# Mutating a nanobody against a zinc-ribbon domain-containing protein

The target is a zinc-ribbon domain-containing protein from Bacillota: MFCTNCGNKLEPDQQFCTQCGSRANNRNIQNNVNNNNQTASSSSNVVWIITTQKKLSLLNIITCYVILYNDRLVLAHLSAELQKAESAKKSAEIKASGIGFFKGSAEMMRYWANYQEKYKTMPISSILAEDPSNIEIPYNMIGELFFQAYTAGDEDDPDRGGILHILLSNGNVIKLKHTISHSNSIKTTLESILGFRARYKK

The starting nanobody, numbered sequentially along its chain: QWQLVESGGGLVQAGGSLRLSCTASGFTFGEYVMGWYRQTAGNEREWVAFITVKGYTQYADSVKGRFTISRDNAKNTVYLQMNSLKPEDTAVYYCATLDPPDYEFSSWGQGTPVTVSS

Predicted complex (target, then binder):
């Protein structure tokens, strides 16, 4: 039988996964594979979406949406290929609507300003299918999620960039940047869903 | 300047134990995730274990059950207790911050060599 969170092999009477620390809940249920598919395709309530930047190389930085659920997160990458395809579809919609050049340009800007909203209603399986880099990470596979708020600079001090780092149970770190300022509601939200795995710094 | 200094390495027979220490100076130790890595000649460094700010620990599969990471924030020290050592554990062991807040801090110590003879 296998751990449902990390896939590690479990002994028949094992209560906790020795790999990820998760409780061994579905040891012998045949429908567990089907439930995983339905869970991945079902609407889970999105708690929050964090818009970040992910550096792929020295000159290649893309938008990465961190979609927070109650028990997991999903990384949705806005690759250049995806962005081009989405722009082409939206541009065709705008042309078909007949609203003219200036209104069409404003509509495109509004579309991209609110692009993250589509994830609130998308099944996780659909999000994962959008880009091969997209990944679903249960919180029990996370050692620590570190959130440091963005701080705008002034005459004497430079801006301090927002940081979102995800330390995985295998020692790998996902490093993301953001521009979100401190808020007690953000801090409370992260601590509520991640518990001891959250670390928040103003 | 801040830095990390490893100690406690040496030569040990297979099945033996060693306790590594890593002491930080020049920065607040308790605000960092600390980890141990190891490296053999000609290979990239391999992650061994980490301990988070809030005390959560994880281990690489190859050492799980044999190695234990701990920290003493009052002494700015992280430890790696290595039991049931095998020849494949032979490496230079480094401590590091896994999630450094900026590039102005060194994320690596000098290393402490460990040799496990068969």
């Amino acid at each position: 039988m296998f751990c449902t969170n990390c896939g590690n092999k479990l002994e028949p009477d094992q209560q906790f996964c020795t790999q990820c620390g998760s409780r061994a809940n579905n040891r012998n249920i045949q429908n567990n594979v089907n439930n995983n598919n339905q869970t991945a395709s079902s609407s889970s309530n999105v708690v929050w979406i964090i818009t970040t930047q992910k550096k792929l190389s020295l000159l290649n930085i893309i938008t990465c949406y961190v979609i927070l659920y109650n028990d997991r997160l999903v990384l949705a990458h806005l690759s250049a290929e995806l962005q081009k395809a989405e722009s082409a579809k939206k541009s065709a919609e705008i042309k078909a609507s007949g609203i003219g050049f200036f209104k069409g340009s404003a509509e495109m800007m509004r579309y991209w300003a609110n692009y993250q909203e589509k994830y609130k209603t998308m099944p996780i399986s659909s999000i994962l299918a959008e880009d091969p880099s997209n990944i679903e990470i249960p919180y029990n596979m996370i050692g620590e999620l570190f959130f440091q708020a963005y701080t705008a600079g002034d005459e004497d001090d430079p801006d301090r960039g927002g940081i979102l780092h995800i330390l995985l149970s295998n020692g790998n770190v996902i490093k993301l940047k953001h521009t979100i300022s401190h808020s007690n509601s953000i801090k409370t939200t992260l601590e509520s869903i991640l518990g001891f795995r959250a670390r928040y710094k103003k | 300047q801040w830095q990390l200094v490893e100690s406690g390495g040496g030569l040990v027979q297979a099945g033996g134990s060693l306790r590594l220490s890593c002491t930080a100076s020049g920065f607040t130790f308790g605000e960092y995730v600390m980890g141990w890595y190891r490296q053999t000649a000609g290979n990239e460094r391999e992650w061994v274990a980490f301990i988070t700010v809030k005390g959560y620990t994880q281990y690489a599969d190859s050492v799980k059950g044999r190695f234990t990471i701990s920290r003493d924030n009052a002494k700015n020290t992280v430890y790696l207790q290595m039991n049931s050592l095998k020849p494949e554990d032979t490496a230079v062991y480094y401590c590091a911050t896994l999630d450094p807040p900026d590039y102005e801090f060194s994320s690596w110590g000098q290393g402490t060599p460990v040799t496990v003879s068969s």

All structures and outcomes here are a model's predictions, plausible but unverified by experiment.

## Glutamine at 52, histidine at 98

The first variant has glutamine in place of Thr52 in CDR2 and histidine in place of Leu98 in CDR3. The starting nanobody, our initial template, has no reliable placement on the target, so neither old residue has known contacts. The variant ranks lower. Its placement is also uncertain, leaving the drop unexplained.

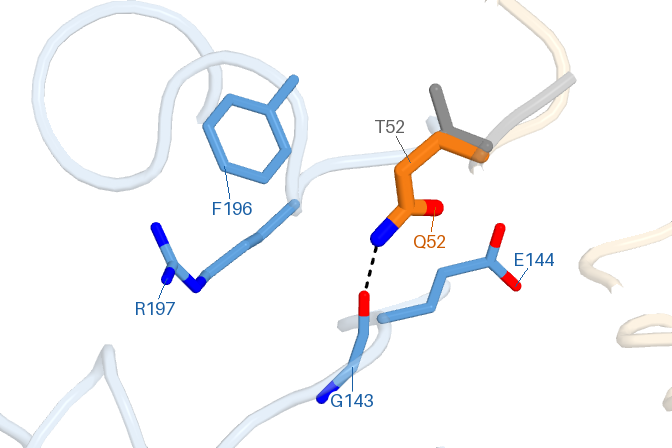
Glutamine (orange) in place of Thr52 (gray, overlaid on the new pose), with target residues Gly143, Glu144 and Phe196 in blue. Dashes in these pictures mark polar contacts in a single prediction; only those that persist from model to model count as bonds in the text.

## Asparagine at 33, alanine at 54

Asparagine goes in place of Val33 in CDR1 and alanine in place of Lys54 in CDR2, again with no known contacts beforehand. Predicted binding is improved, and this variant becomes the template.

The nanobody now takes a defined position. Its Asn33 hydrogen-bonds to the target's Glu144, which a valine side chain cannot do, while Ala54 grazes the target's Phe196. Either mutation, or both, could account for the gain.

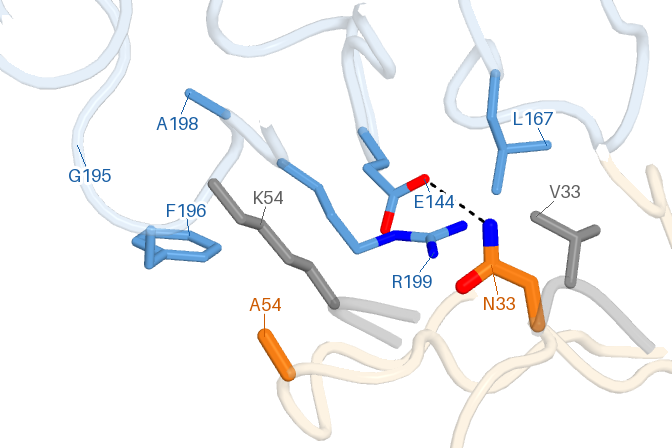
Asparagine in place of Val33 and alanine in place of Lys54, with target Glu144, Phe196 and Arg199.

## Glycine at 56, asparagine at 99

This variant puts glycine in place of Tyr56 in CDR2 and asparagine in place of Asp99 in CDR3. The tyrosine rests against the target's Gly143 and Phe196. The aspartate touches target Val173, hydrogen-bonds to His165 and forms a salt bridge with Lys175.

Predicted binding is sharply reduced, and no reliable complex emerges. Losing the ring, the charge or both may be responsible.

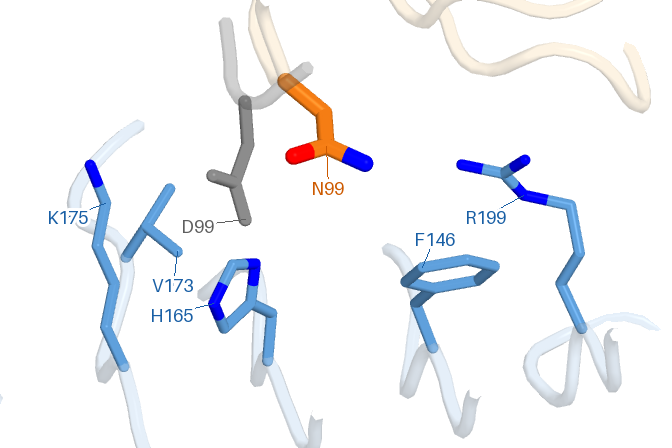
Asparagine in place of Asp99, overlaid on the template's pose beside target His165, Val173 and Lys175.

## Arginine at 98

In CDR3, arginine in place of Leu98 changes a side chain that leans on the target's Leu167. The variant ranks lower and cannot be placed with confidence. A long, charged side chain probably suits this hydrophobic spot poorly.

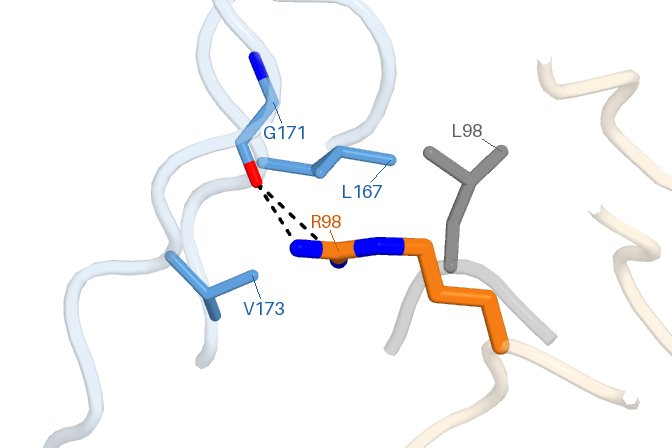
Arginine in place of Leu98, with target Leu167, Gly171 and Val173.

## Asparagine at 53, glutamine at 102

Next come asparagine in place of Val53 in CDR2 and glutamine in place of Asp102 in CDR3. The valine lies against the target's Arg199, while the aspartate only brushes its Gln148, Arg160 and Ile163. The pair is predicted to impair binding severely. With no dependable pose, contacts cannot explain why.

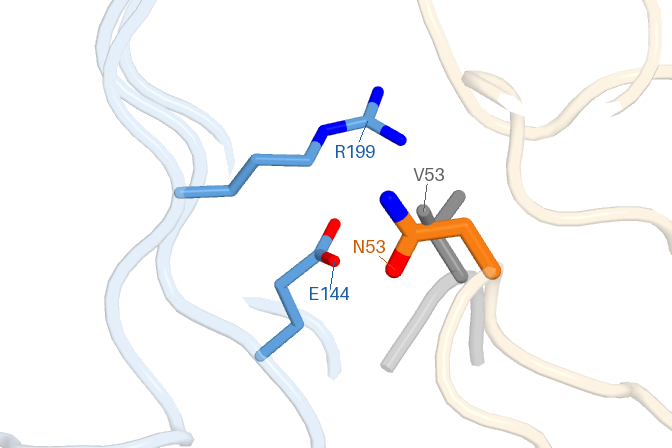
Asparagine in place of Val53, with target Glu144 and Arg199.

## Proline at 53, serine at 58

Both mutations lie in CDR2: proline in place of Val53, which touches the target's Arg199, and serine in place of Gln58, which touches its Ser169. Predicted binding is essentially unchanged, so the template stays.

The nanobody shifts. Its Pro53 makes no consistent contact, while Ser58 adds a hydrogen bond to the backbone of target Ser169. Elsewhere, the binder's Ala54, Tyr56 and Pro100 gain contacts and its Asp99 loses a hydrogen bond. Gains and losses may simply cancel.

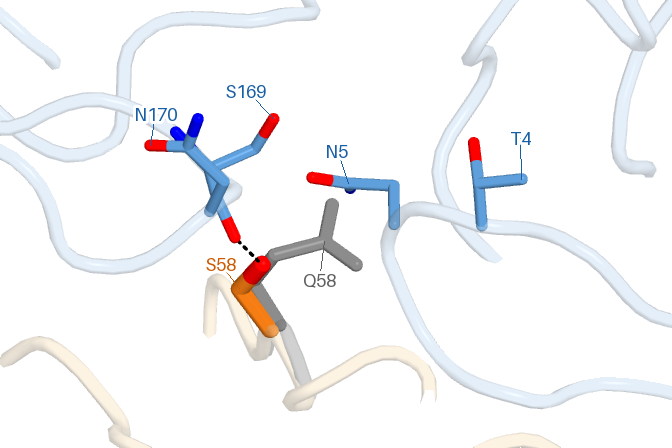
Serine in place of Gln58, with the template overlaid on the new pose near target Ser169 and Asn170.

## Tyrosine at 54

Here CDR2 takes tyrosine in place of Ala54, which just reaches the target's Phe196. The variant ranks far lower, and its position becomes uncertain. There may be too little room for a large ring here.

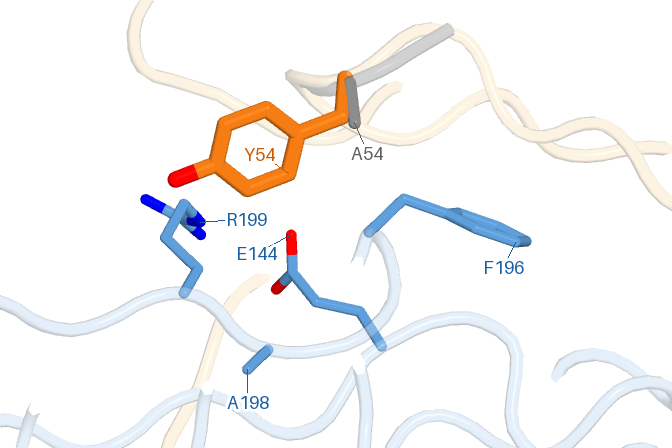
Tyrosine in place of Ala54, overlaid on the template's pose beside target Phe196, Ala198 and Arg199.

## Asparagine at 50, phenylalanine at 99

This variant has asparagine in place of Phe50 in CDR2 and phenylalanine in place of Asp99 in CDR3. The old ring covers the target's Gly143, Leu167, Leu168, Ser169 and Gly171, and the aspartate engages its His165, Val173 and Lys175.

Predicted binding is greatly reduced, with no trustworthy pose. A broad packing surface and a salt bridge are removed together, and either could matter.

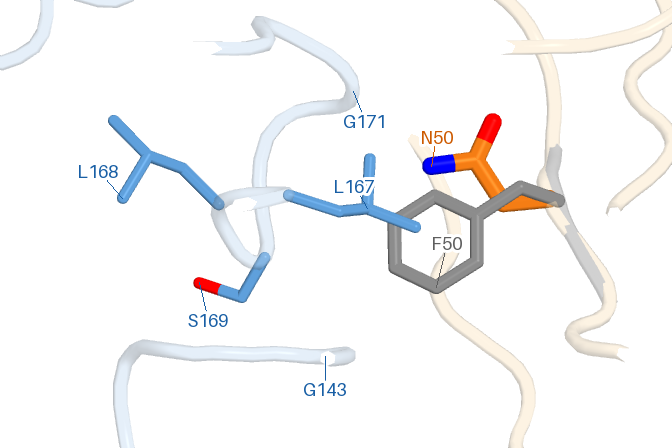
Asparagine in place of Phe50, overlaid on the template's pose beside target Gly143, Leu167 and Gly171.

## Methionine at 50

The only mutation is methionine in place of Phe50, the CDR2 ring on the target patch around Leu167. It is predicted to impair binding strongly, and the nanobody loses its defined placement. Hydrophobicity alone seems insufficient: this glycine-lined surface probably favors a flat, rigid ring over a flexible chain.

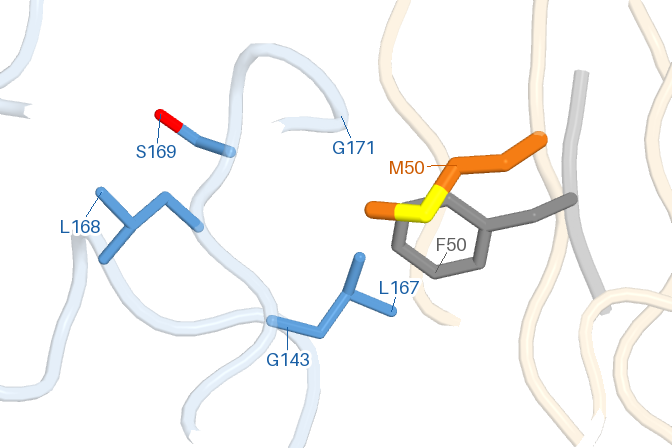
Methionine in place of Phe50, with target Gly143, Leu167 and Gly171.

## Glutamate at 50, asparagine at 56

Glutamate in place of Phe50 accompanies asparagine in place of Tyr56. Both CDR2 rings touch the target's Gly143, the first extending to its Leu167 patch and the second to its Phe196. The variant ranks much lower and has no clear binding position. Smaller polar groups probably cannot reproduce the aromatic packing.

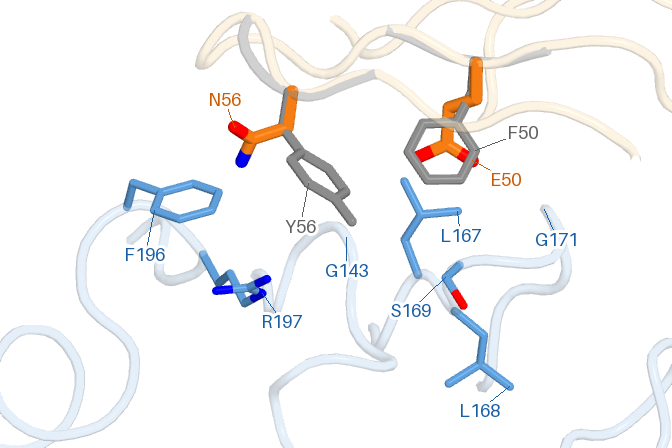
Glutamate in place of Phe50 and asparagine in place of Tyr56, overlaid on the template's pose beside target Gly143, Leu167 and Phe196.

## Serine at 58, glutamate at 101

Serine in place of Gln58 in CDR2 now comes with glutamate in place of Pro101 in CDR3. The old residues rest on the target's Ser169 and Phe146, respectively. Predicted binding is greatly improved, and both mutations enter the template.

In a shifted pose, Ser58 hydrogen-bonds to the backbone of target Ser169. Glu101 keeps the contact with target Phe146 and adds a salt bridge to Lys201. The binder's Ala54 and Pro100 gain packing, and a hydrogen bond to target His165 now comes from the Pro100 backbone instead of Asp99. The salt bridge is a plausible contributor, since the earlier variant containing Ser58 brings no gain, but neither mutation is tested alone.

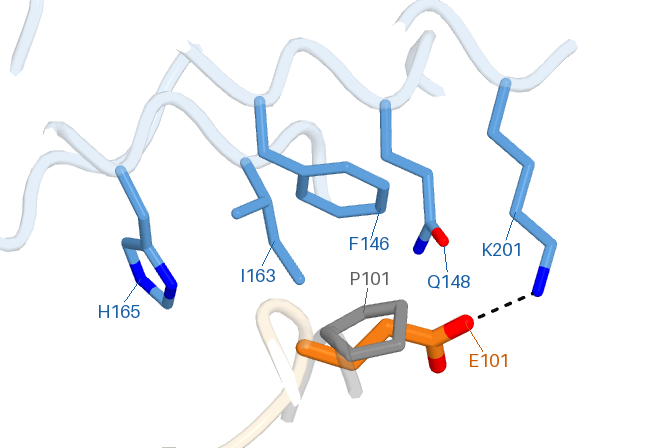
Glutamate in place of Pro101, with target Phe146, Ile163 and Lys201.

## Methionine at 101, leucine at 103

CDR3 receives methionine in place of Glu101, the partner of target Phe146 and Lys201, and leucine in place of Tyr103, which lies against target His165 and Val173. Predicted binding is reduced.

Met101 meets the target's Ile163 but cannot form a salt bridge, and Leu103 only skims the target's Lys175. The lost charge pair and ring contacts may both contribute.

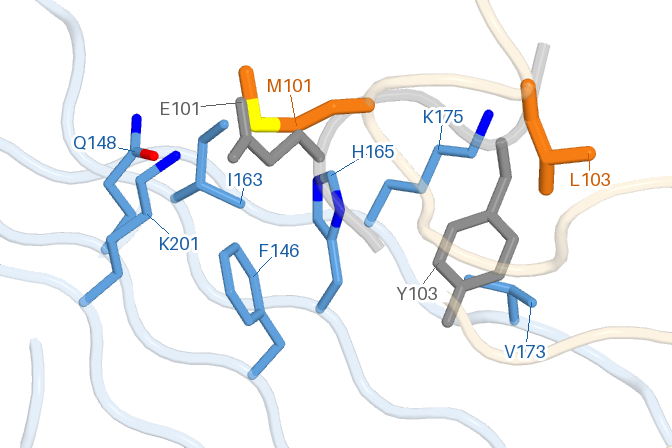
Methionine in place of Glu101 and leucine in place of Tyr103, with target Ile163, His165, Lys175 and Lys201.

## Proline at 53, glycine at 54

Proline in place of Val53 and glycine in place of Ala54 alter CDR2 neighbors that contact the target's Arg199 and Phe196. This variant ranks far lower.

The pose moves and both new residues make only glancing contact, although the binder's Tyr56 and Tyr103 gain interactions. Glycine may loosen the loop as well as remove packing, but its effect cannot be separated from proline's.

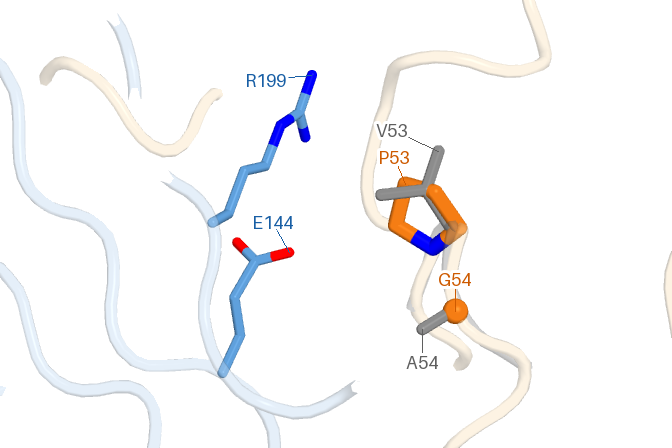
Proline in place of Val53 and glycine in place of Ala54, with the template overlaid on the new pose near target Glu144 and Arg199.

## Valine at 100, aspartate at 101

This CDR3 variant has valine in place of Pro100 and aspartate in place of Glu101. Both old residues touch the target's Phe146, with the proline backbone bonding to its His165 and the glutamate pairing with its Lys201. The mutations are predicted to impair binding.

The nanobody repositions, so the Val100 backbone bonds to target Lys175 and Asp101 pairs with target Lys177. The binder's Ala54 and Tyr103 lose packing, and its Asp99 approaches the target's similarly charged Glu144. These costs probably outweigh the new bonds.

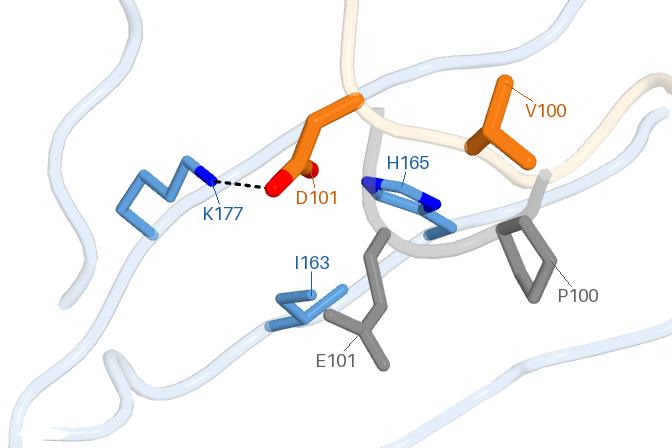
Valine in place of Pro100 and aspartate in place of Glu101, with the template overlaid on the new pose near target Ile163, His165 and Lys177.

## Glutamate at 50

Glutamate in place of Phe50 now appears alone, where the CDR2 ring spans the target patch around Gly143 and Leu167. Predicted binding is steeply reduced, and the complex is no longer well defined. Losing the ring is the likely cause, perhaps compounded by the cost of burying a charge.

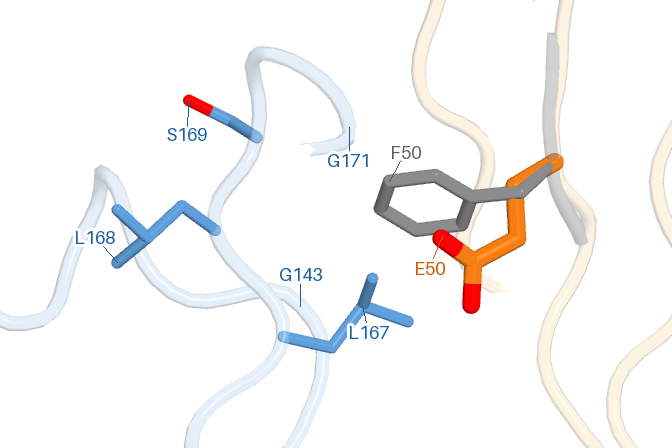
Glutamate in place of Phe50, overlaid on the template's pose beside target Gly143, Leu167 and Ser169.

## Tryptophan at 105

Tryptophan goes in place of Phe105, a CDR3 residue with no consistent target contact. The variant ranks higher and becomes the template.

Trp105 settles against the target's Leu167 and hydrogen-bonds to the backbone of its Gly171. The larger ring and its NH donor probably supply reach and bonding that phenylalanine lacks. The binder's Leu98, Pro100 and Tyr103 also gain contacts, while Glu101 leaves target Phe146.

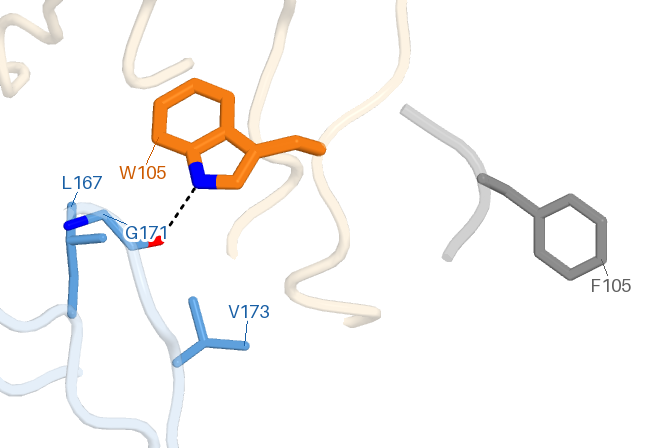
Tryptophan in place of Phe105, with the old binder overlaid on the new pose near target Leu167, Gly171 and Val173.

## Phenylalanine at 98, tyrosine at 104

CDR3 takes phenylalanine in place of Leu98, which contacts target Leu167 and Val173, and tyrosine in place of Glu104, which forms a salt bridge with target Lys175. The result ranks far lower.

Phe98 keeps the same partners, and Tyr104 lies against the lysine and hydrogen-bonds to it, but Pro100 loses touch with target Arg199. The missing charge pair may be the problem, though extra bulk at position 98 could also matter.

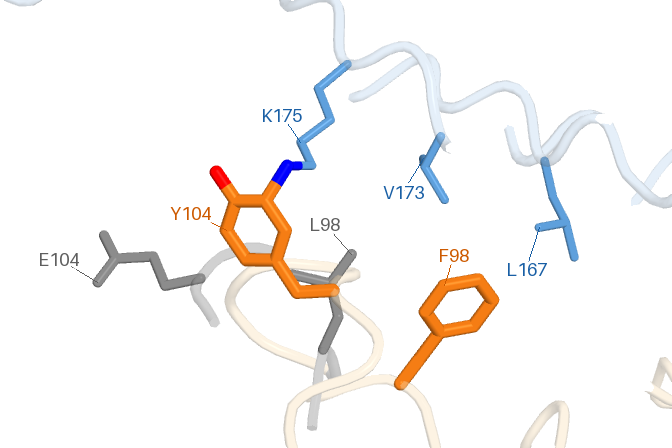
Phenylalanine in place of Leu98 and tyrosine in place of Glu104, with target Leu167, Val173 and Lys175.

## Lysine at 98

Lysine in place of Leu98 changes the same CDR3 contact with the target's Leu167 and Val173. Predicted binding is reduced.

Lys98 retains only the valine contact and sits near the target's Lys175, while the binder's Pro100, Asp102 and Tyr103 each lose an interaction. Repulsion between the lysines may disturb the loop, consistent with the result for arginine here.

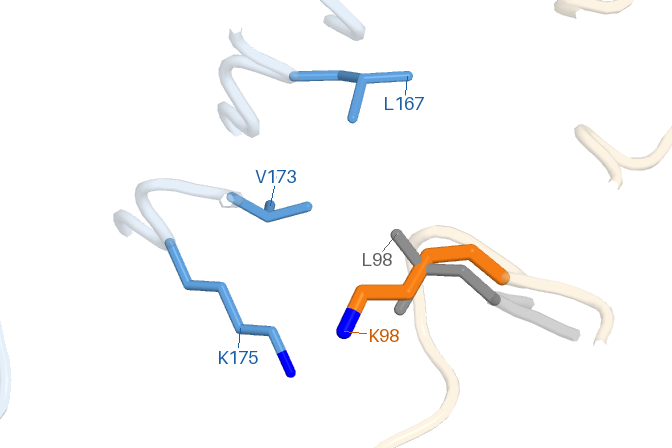
Lysine in place of Leu98, with target Leu167, Val173 and Lys175.

## What this target wants from a binder

The highest-ranked design carries Asn33, Ala54, Ser58, Glu101 and Trp105. It ranks far above the start and has a confidently predicted interface.

Its sequence: QWQLVESGGGLVQAGGSLRLSCTASGFTFGEYNMGWYRQTAGNEREWVAFITVAGYTSYADSVKGRFTISRDNAKNTVYLQMNSLKPEDTAVYYCATLDPEDYEWSSWGQGTPVTVSS

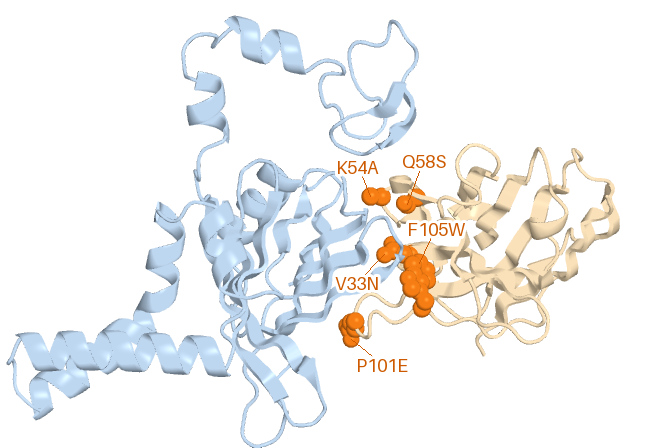
The whole final complex, with the target pale blue, the binder pale orange and side chains that differ from the start as orange spheres.

The predictions favor aromatic and hydrophobic side chains across the target's strands, especially around Leu167 and Val173. The binder supplies Phe50, Leu98, Tyr103 and Trp105 there, with framework Trp47 against the target's Asn170 and Gly171. Single mutations support phenylalanine at 50, tryptophan at 105 and leucine over a positive residue at 98.

Around that core, they favor matched polar partners. The binder's Glu101 and Glu104 pair with target Lys201 and Lys175. Its Asn33 hydrogen-bonds to target Glu144, Ser58 to the backbone of target Ser169, and the Pro100 backbone to target His165. Near the target's Phe196 and Arg199, the preferred binder residues are Val53, a small Ala54 and an aromatic Tyr56. Most of these preferences come from paired mutations and are less certain individually.

The predictions argue against removing the ring at binder position 50, placing a large ring at 54 or adding positive charge at 98, and, more tentatively, against giving up the glutamates at 101 and 104.